# Designing a minibinder against a DUF2004 domain protein

The target is a DUF2004 domain-containing protein from Paenibacillus.

Target sequence: MIAIEDFTRYGNCFFTFIYILGNIQYRSGVMFKTACSDEDFKKTFPMIQNTLLWLEQNIESINMLVENNLPPQADLTVFKEQQVVSFSLIINENHDPPEIHLAYGGDGVYLTATIIDKQLDFVGLNEYS

Starting binder: MTLLDKAPIRIDGEPIQVRIHENDDGTFNVILINKDTKEKEILYLDKEEFEDKIDELIELDNQ

Folding the sequences together gives this model.
Amino acid sequence: MIAIEDFTRYGNCFFTFIYILGNIQYRSGVMFKTACSDEDFKKTFPMIQNTLLWLEQNIESINMLVENNLPPQADLTVFKEQQVVSFSLIINENHDPPEIHLAYGGDGVYLTATIIDKQLDFVGLNEYS
Amino acid sequence: MTLLDKAPIRIDGEPIQVRIHENDDGTFNVILINKDTKEKEILYLDKEEFEDKIDELIELDNQ
């Protein structure tokens, strides 16, 4: 189980951590929308821990849900059975559960999926050169 | 490795996607992608520059 000491602070609003998700090790980030003191982080940490545990327990179901909700432009043969390549958490000040942002695919063309309140909110195709 | 891949925010009216990579040497790449034009800017930042930039981007996102 991830511990508060596993997080590294960068600036007022951003922390990094290492997490294993589906037998793959990821380096990930938590971004706060407002300044987060060490005391604020300590108070928020149980929610972060619970979100990561939920993500770990549900990642395979989430991957299938994303696969079944691809935008029209996405090629299913490219994104079928894809593993998450990166993920991050975004925490709004307003007592909402953390947003989970997942990325799928490789260089140049990839998907982002947003989970809000344990439900798939958005899947978008992204392209950059 | 990718630490953040965030849905677009508005910077000066432009829809900008933010992606953050940490490099093996402890520096950071902050990648800004204009979703309308597909133009990409990569900022190559040391730790202190990154801390300042991420705080700036978050402030802009809150506007």

All structures here are computed, and each mutation's effect is inferred from the predicted interface rather than measured.

## The binder's strands

Q: Binder Met1 rests on target Arg27, Ile20 grazes target Phe14, and Phe28 lies against target Tyr10. True or false: the Met1Leu, Ile20Leu, Phe28Gln variant is predicted to bind about as well as its parent (the best design so far)?

A: False; predicted binding is far worse, so the parent stays. Leu20 settles against Phe14, but Leu1 finds no stable partner and Gln28 hardly reaches Tyr10. Losing the aromatic contact may matter, though the three mutations cannot be separated.

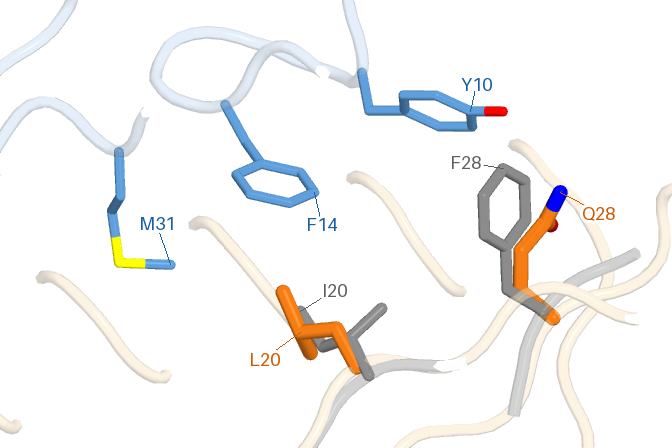
Ile20Leu and Phe28Gln near target Tyr10, Phe14 and Met31, with old side chains gray, new ones orange and target residues blue. Dashes in these pictures mark polar contacts in a single prediction; the discussion ignores those that don't recur across predictions.

Q: Binder Asp5, in the first strand, touches and hydrogen-bonds to target Tyr110. Would you expect Asp5Val to destabilise the complex?

A: No, the complex is predicted to be stabilised, and this variant becomes the parent. The pose shifts: Val5 meets target Phe14, Met31 and Ser88, while binder Leu3 leaves target Phe14 and Thr16 and forms a backbone hydrogen bond with target Ser86. Valine favors strands and probably suits this largely nonpolar patch better than a charge.

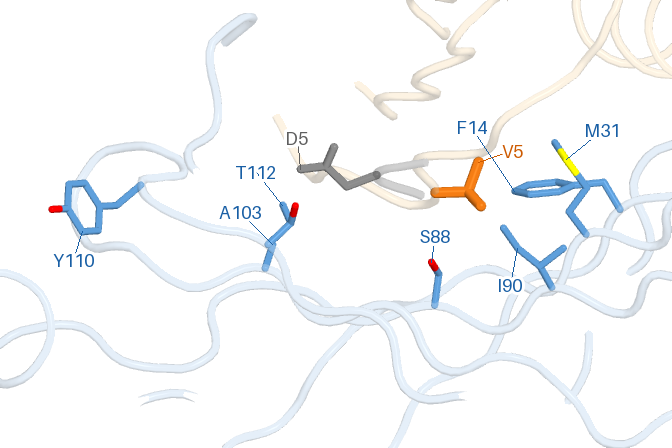
Asp5Val with target Phe14, Met31, Ser88 and Tyr110.

Q: Binder Arg19 hydrogen-bonds to target Asn126 and the backbone of target Tyr128, and both it and binder Ile33 lean on Tyr128. Do Arg19Phe and Ile33Val weaken predicted binding?

A: No, they strengthen it, and both are carried forward. Phe19 lies against Asn126 and Tyr128, and Val33 still touches Tyr128. A rigid ring may serve here better than a flexible arginine, although neither mutation is tested alone.

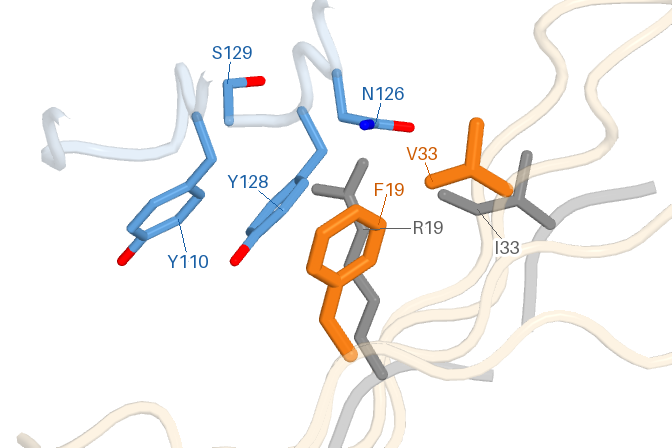
Arg19Phe and Ile33Val beside target Asn126 and Tyr128.

## The helix and its neighbours

Q: In the binder's helix, Glu51 touches target Tyr10 and Gly11, Ile54 brushes target Phe14 and Met31, and Asp55 hydrogen-bonds to target Asn12 and its backbone. True or false: Glu51Thr, Ile54Met and Asp55Leu leave predicted binding about equal?

A: False; it is much worse, and the variant is dropped. Thr51 keeps both neighbours and Met54 rests on Met31, but Leu55 only skims target Asn12 and Cys13. Leucine's side chain cannot hydrogen-bond to this loop, a plausible part of the loss.

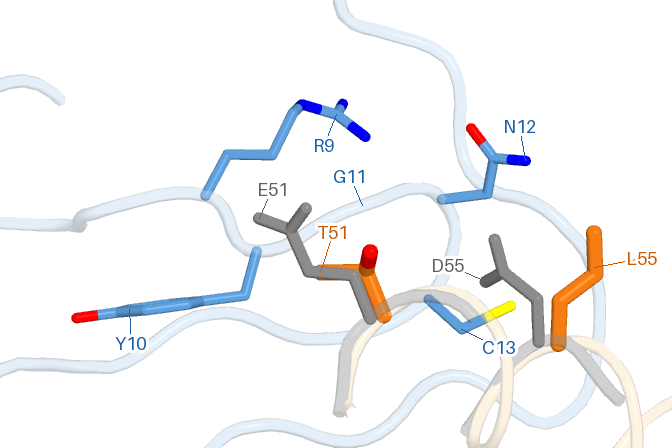
Glu51Thr and Asp55Leu beside target Tyr10, Gly11 and Asn12.

Q: Binder Ile54 makes only glancing contact with target Phe14 and Met31. Would you expect Ile54Val alone to destabilise the complex?

A: No, predicted stability stays about the same, and the parent is retained. Val54 grazes the same residues plus target Cys13. With so little contact, one carbon fewer seems to matter little.

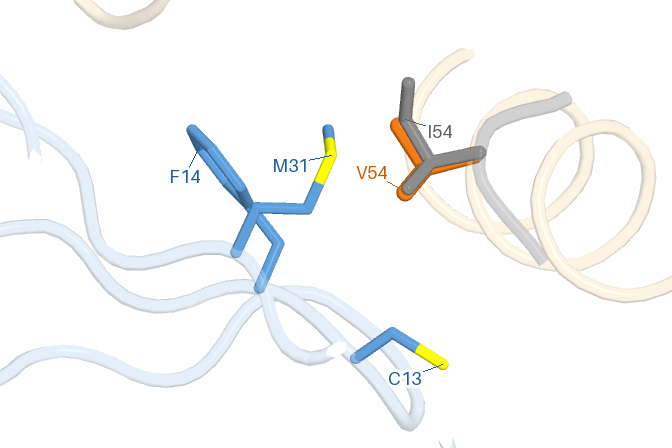
Ile54Val near target Cys13, Phe14 and Met31.

Q: Binder Glu22 forms a salt bridge with target Arg27, Lys40 rests on target Tyr128, and Ile58 sits against target Cys13, Met31 and Lys33. Do Glu22Asn, Lys40Arg and Ile58Glu weaken predicted binding?

A: Yes, greatly, and none is kept. Asn22 touches Arg27 without a salt bridge, though binder Asp24 gains one, and Arg40 stays on Tyr128. Glu58 loses Lys33 and places a charge against Cys13 and Met31, a possible cost given their nonpolar character.

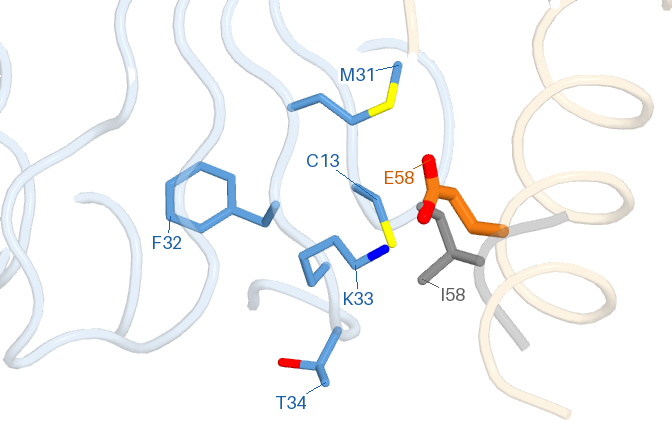
Ile58Glu with target Cys13, Met31 and Lys33.

## Around target Met31, Lys33 and Arg27

Q: Binder Ala7 touches target Met31 and Ile90, Ile9 just reaches target Lys33, and Asp61 forms a salt bridge with that lysine. True or false: the Ala7Val, Ile9Leu, Asp61His variant and the parent are predicted to bind about equally?

A: False; the variant is predicted to bind better and becomes the parent. Val7 keeps alanine's neighbours, while Leu9 and His61 both lie against Lys33. Fuller packing may outweigh the lost salt bridge, but the credit belongs to the set.

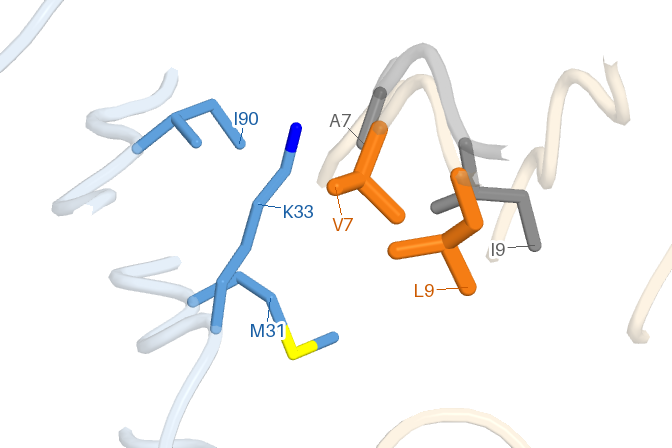
Ala7Val and Ile9Leu with target Met31, Lys33 and Ile90.

Q: Binder Pro8 makes a backbone hydrogen bond with target Lys33, and Glu22 pairs with target Arg27. Would you expect Pro8Glu and Glu22Leu to destabilise the complex?

A: No, modelled stability is roughly unchanged, and the parent stands. Glu8 preserves the backbone bond, which apparently needs no proline. Leu22 scarcely touches Arg27, suggesting that this salt bridge is dispensable, unless Glu8 compensates.

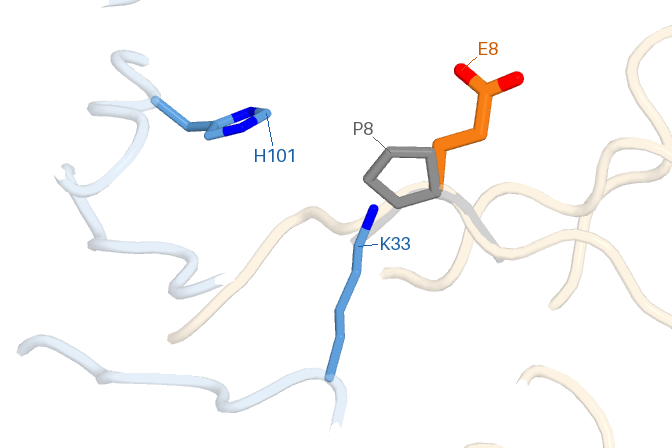
Pro8Glu near target Lys33 and His101.

Q: Binder Leu4 contacts target Phe14, Thr16, Arg27 and Ser28 and pairs backbone to backbone with target Gly29. Binder Glu22 bridges to Arg27, and Ile31 touches target Tyr128. Do Leu4Pro, Glu22Asp and Ile31Thr weaken predicted binding?

A: Yes, severely, so the variant is discarded. Pro4 ends up against Tyr128, Asp22 touches Arg27 without a salt bridge, and Thr31 barely reaches Tyr128. Proline lacks a backbone NH and fits strands poorly, so it may break the pairing with Gly29.

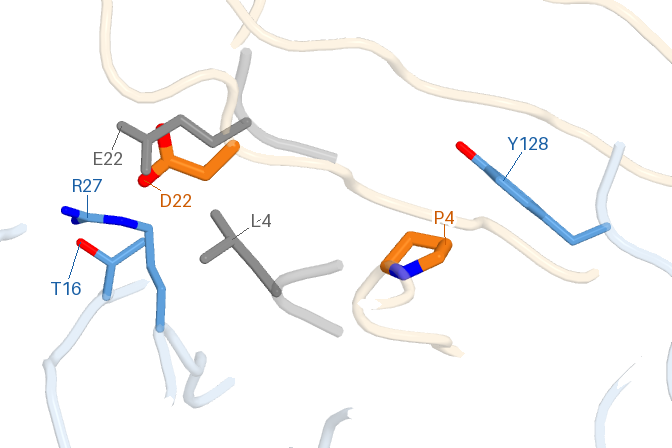
Leu4Pro and Glu22Asp with target Thr16, Arg27 and Tyr128, the old binder laid onto the new pose.

Q: Binder Leu9 rests on target Lys33, and Glu51 on target Tyr10 and Gly11. True or false: Leu9Trp with Glu51Arg is predicted to bind about as well as the parent?

A: False; predicted binding is worse, and the parent stays. Trp9 moves to target Met31, which binder Val5 and Val7 no longer touch, and binder Pro8 loses its bond to Lys33. Arg51 keeps only Tyr10. The bulky tryptophan may be displacing the first strand.

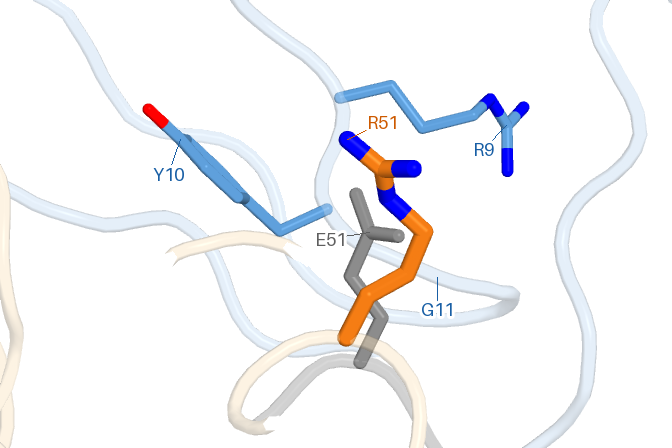
Glu51Arg beside target Arg9, Tyr10 and Gly11.

## The aromatic patches and the first strand

Q: Binder Leu9 lies on target Lys33, and Phe50 against target Tyr10 and Phe14. Would you expect Leu9Lys and Phe50Leu to destabilise the complex?

A: Yes, the predicted loss is large, and neither is kept. Lys9 has no lasting contact, perhaps repelled by Lys33. Leu50 only brushes the two rings, so lost aromatic packing may also contribute.

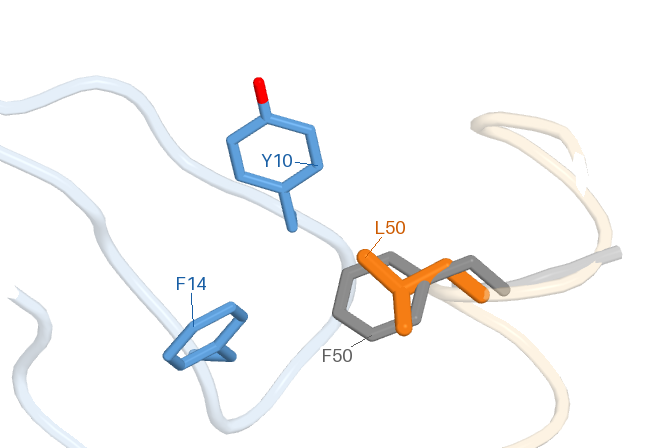
Phe50Leu with target Tyr10 and Phe14.

Q: Binder Leu4 sits on target Phe14, Thr16 and the Arg27–Gly29 strand, while Lys6 skims target Ser88, Ile90, His101 and Thr112. Do Leu4Trp and Lys6Trp weaken predicted binding?

A: Yes, and the variant is dropped. Trp4 moves to target Ser86, Tyr110 and Tyr128, taking over binder Leu3's backbone bond to Ser86, and Trp6 forms one with Ser88. The Gly29 pairing is gone, which suggests that the strand rearranges to accommodate the large rings.

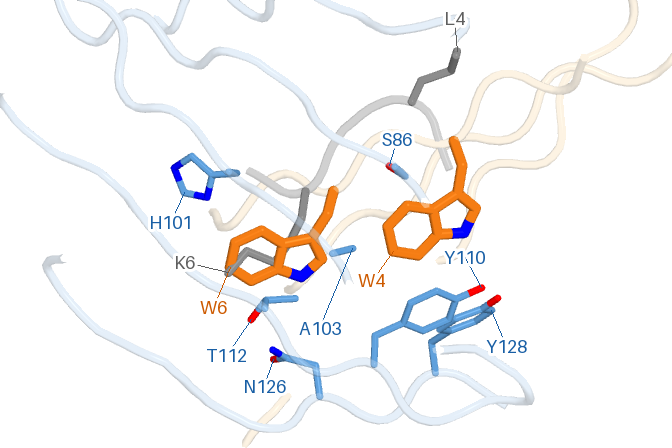
Leu4Trp and Lys6Trp among target Ser86, His101, Tyr110 and Tyr128.

Q: Binder Leu9 contacts target Lys33, and Phe50 contacts target Tyr10 and Phe14. True or false: Leu9Phe and Phe50Ser leave predicted binding about equal?

A: False; it is worse, and the parent remains. Phe9 stays on Lys33, while Ser50 hydrogen-bonds to Tyr10 but gives up the packing on both rings. One hydrogen bond probably cannot replace that. The drop is smaller than with Phe50Leu, but the different mutations at position 9 prevent ranking serine against leucine.

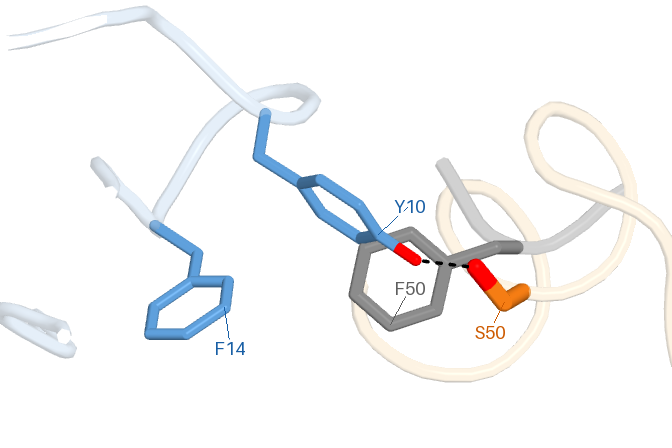
Phe50Ser with target Tyr10 and Phe14.

Q: Binder Thr2 grazes target Arg27, Val7 sits on target Met31 and Ile90, and Ile54 touches Met31. Would you expect Thr2Gln, Val7Trp and Ile54Met to destabilise the complex?

A: Yes, it is predicted to be far less stable, and the variant is set aside. Gln2 and Met54 hold no steady contact, Trp7 keeps only Met31, and binder Leu4 replaces Leu3 in bonding to target Ser86. Tryptophan may be too large here, pushing the strand out of place.

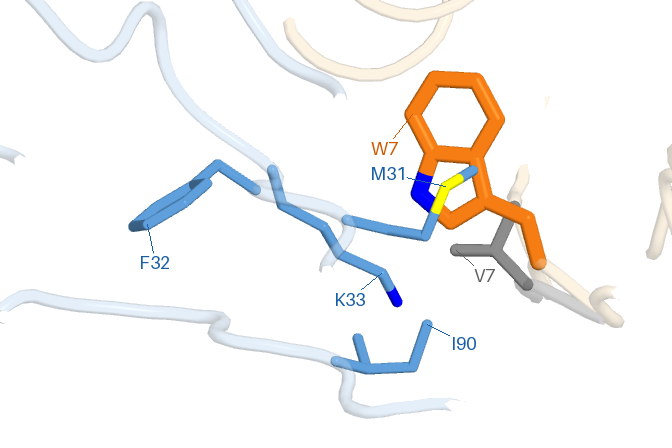
Val7Trp near target Met31, Lys33 and Ile90.

Q: Binder Leu9 touches target Lys33, Phe19 lies on target Asn126 and Tyr128, and His21 touches and hydrogen-bonds to Tyr128. Do Leu9Ile, Phe19Tyr and His21Phe weaken predicted binding?

A: No, it looks unaffected, and the parent is retained. Ile9 only grazes Lys33, Tyr19 keeps both contacts, and Phe21 rests on target Tyr110 and Tyr128. Extra ring packing may offset the lost hydrogen bond.

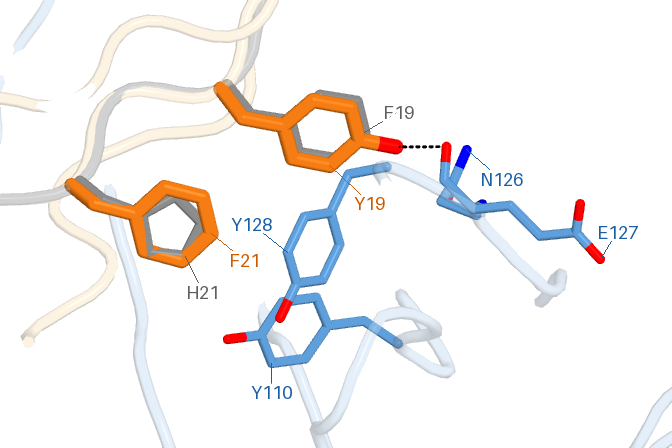
Phe19Tyr and His21Phe with target Tyr110, Asn126 and Tyr128.

Q: Binder Glu51 touches target Tyr10 and Gly11, and Asp55 hydrogen-bonds to target Asn12. True or false: the Glu51Ile, Asp55Phe variant is predicted to match the parent?

A: False; its predicted binding is worse, so it is not kept. Ile51 retains both contacts, and Phe55 lies against Asn12 without hydrogen bonds. As with Asp55Leu, losing those bonds is a likely cost, although position 51 changes both times.

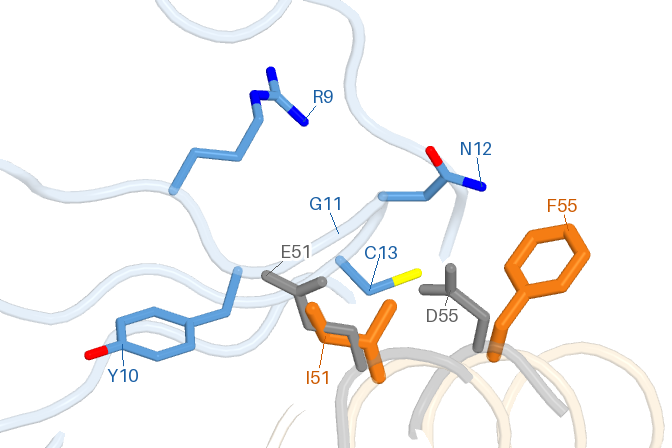
Asp55Phe and Glu51Ile beside target Tyr10, Gly11 and Asn12.

Q: Binder Leu4 rests on target Phe14, Thr16 and the Arg27–Gly29 strand, and Val7 on target Met31 and Ile90. Would you expect Leu4Asn and Val7Met to destabilise the complex?

A: Yes, predicted stability falls, and the parent stays. Met7 keeps both neighbours, but Asn4 loses the Gly29 pairing and only skims target Arg27, Ser86, Phe87 and Tyr128. Binder Leu3 also leaves Ser86. Leucine's nonpolar fit probably helps hold the strand in position.

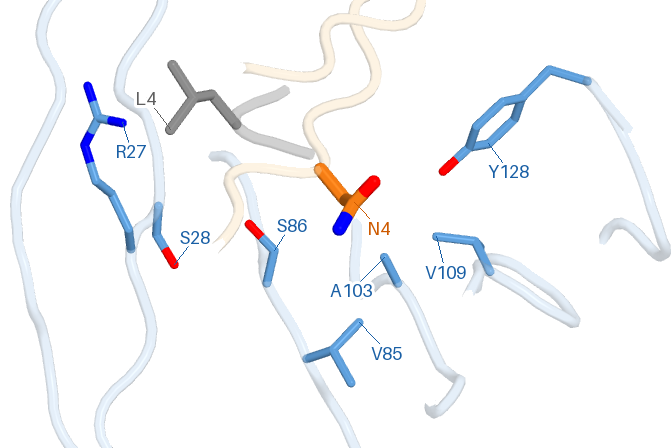
Leu4Asn near target Arg27, Ser86 and Tyr128.

## The whole interface

The best design carries Asp5Val, Ala7Val, Ile9Leu, Arg19Phe, Ile33Val and Asp61His. It is predicted to bind far better than the starting binder, with a confidently modelled interface.

Final binder: MTLLVKVPLRIDGEPIQVFIHENDDGTFNVILVNKDTKEKEILYLDKEEFEDKIDELIELHNQ

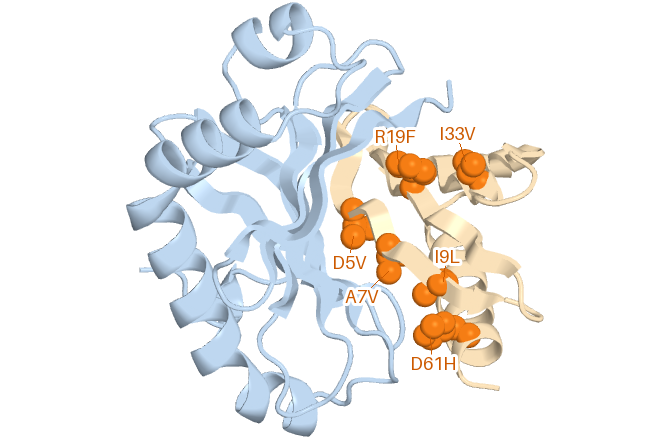
The final complex, with the target pale blue, the binder pale orange and side chains that differ from the start as orange spheres.

The predictions favor a first strand with backbone bonds from binder Leu3, Leu4 and Pro8 to target Ser86, Gly29 and Lys33, respectively. Its side chains are best modest and nonpolar: leucine at 4 against target Phe14 and Thr16, valine at 5 against Phe14 and Met31, valine at 7 against Met31 and Ile90, and leucine or similar at 9 beside Lys33. Only Asp5Val shows its benefit in isolation, so the other preferences are less certain.

Elsewhere they favor rings at binder positions 19 and 21 against target Tyr128, and phenylalanines at 28 and 50 against target Tyr10. The helix does best with Asp55 hydrogen-bonding to target Asn12 and a nonpolar residue at 58 against target Cys13 and Met31. Binder position 54 tolerates valine, and the salt bridges from positions 22 and 61 appear optional.

They argue against tryptophan in the first strand, proline or asparagine at binder position 4, charges at 5, 9 or 58, removing the rings at 28 or 50, and nonpolar replacements for Asp55.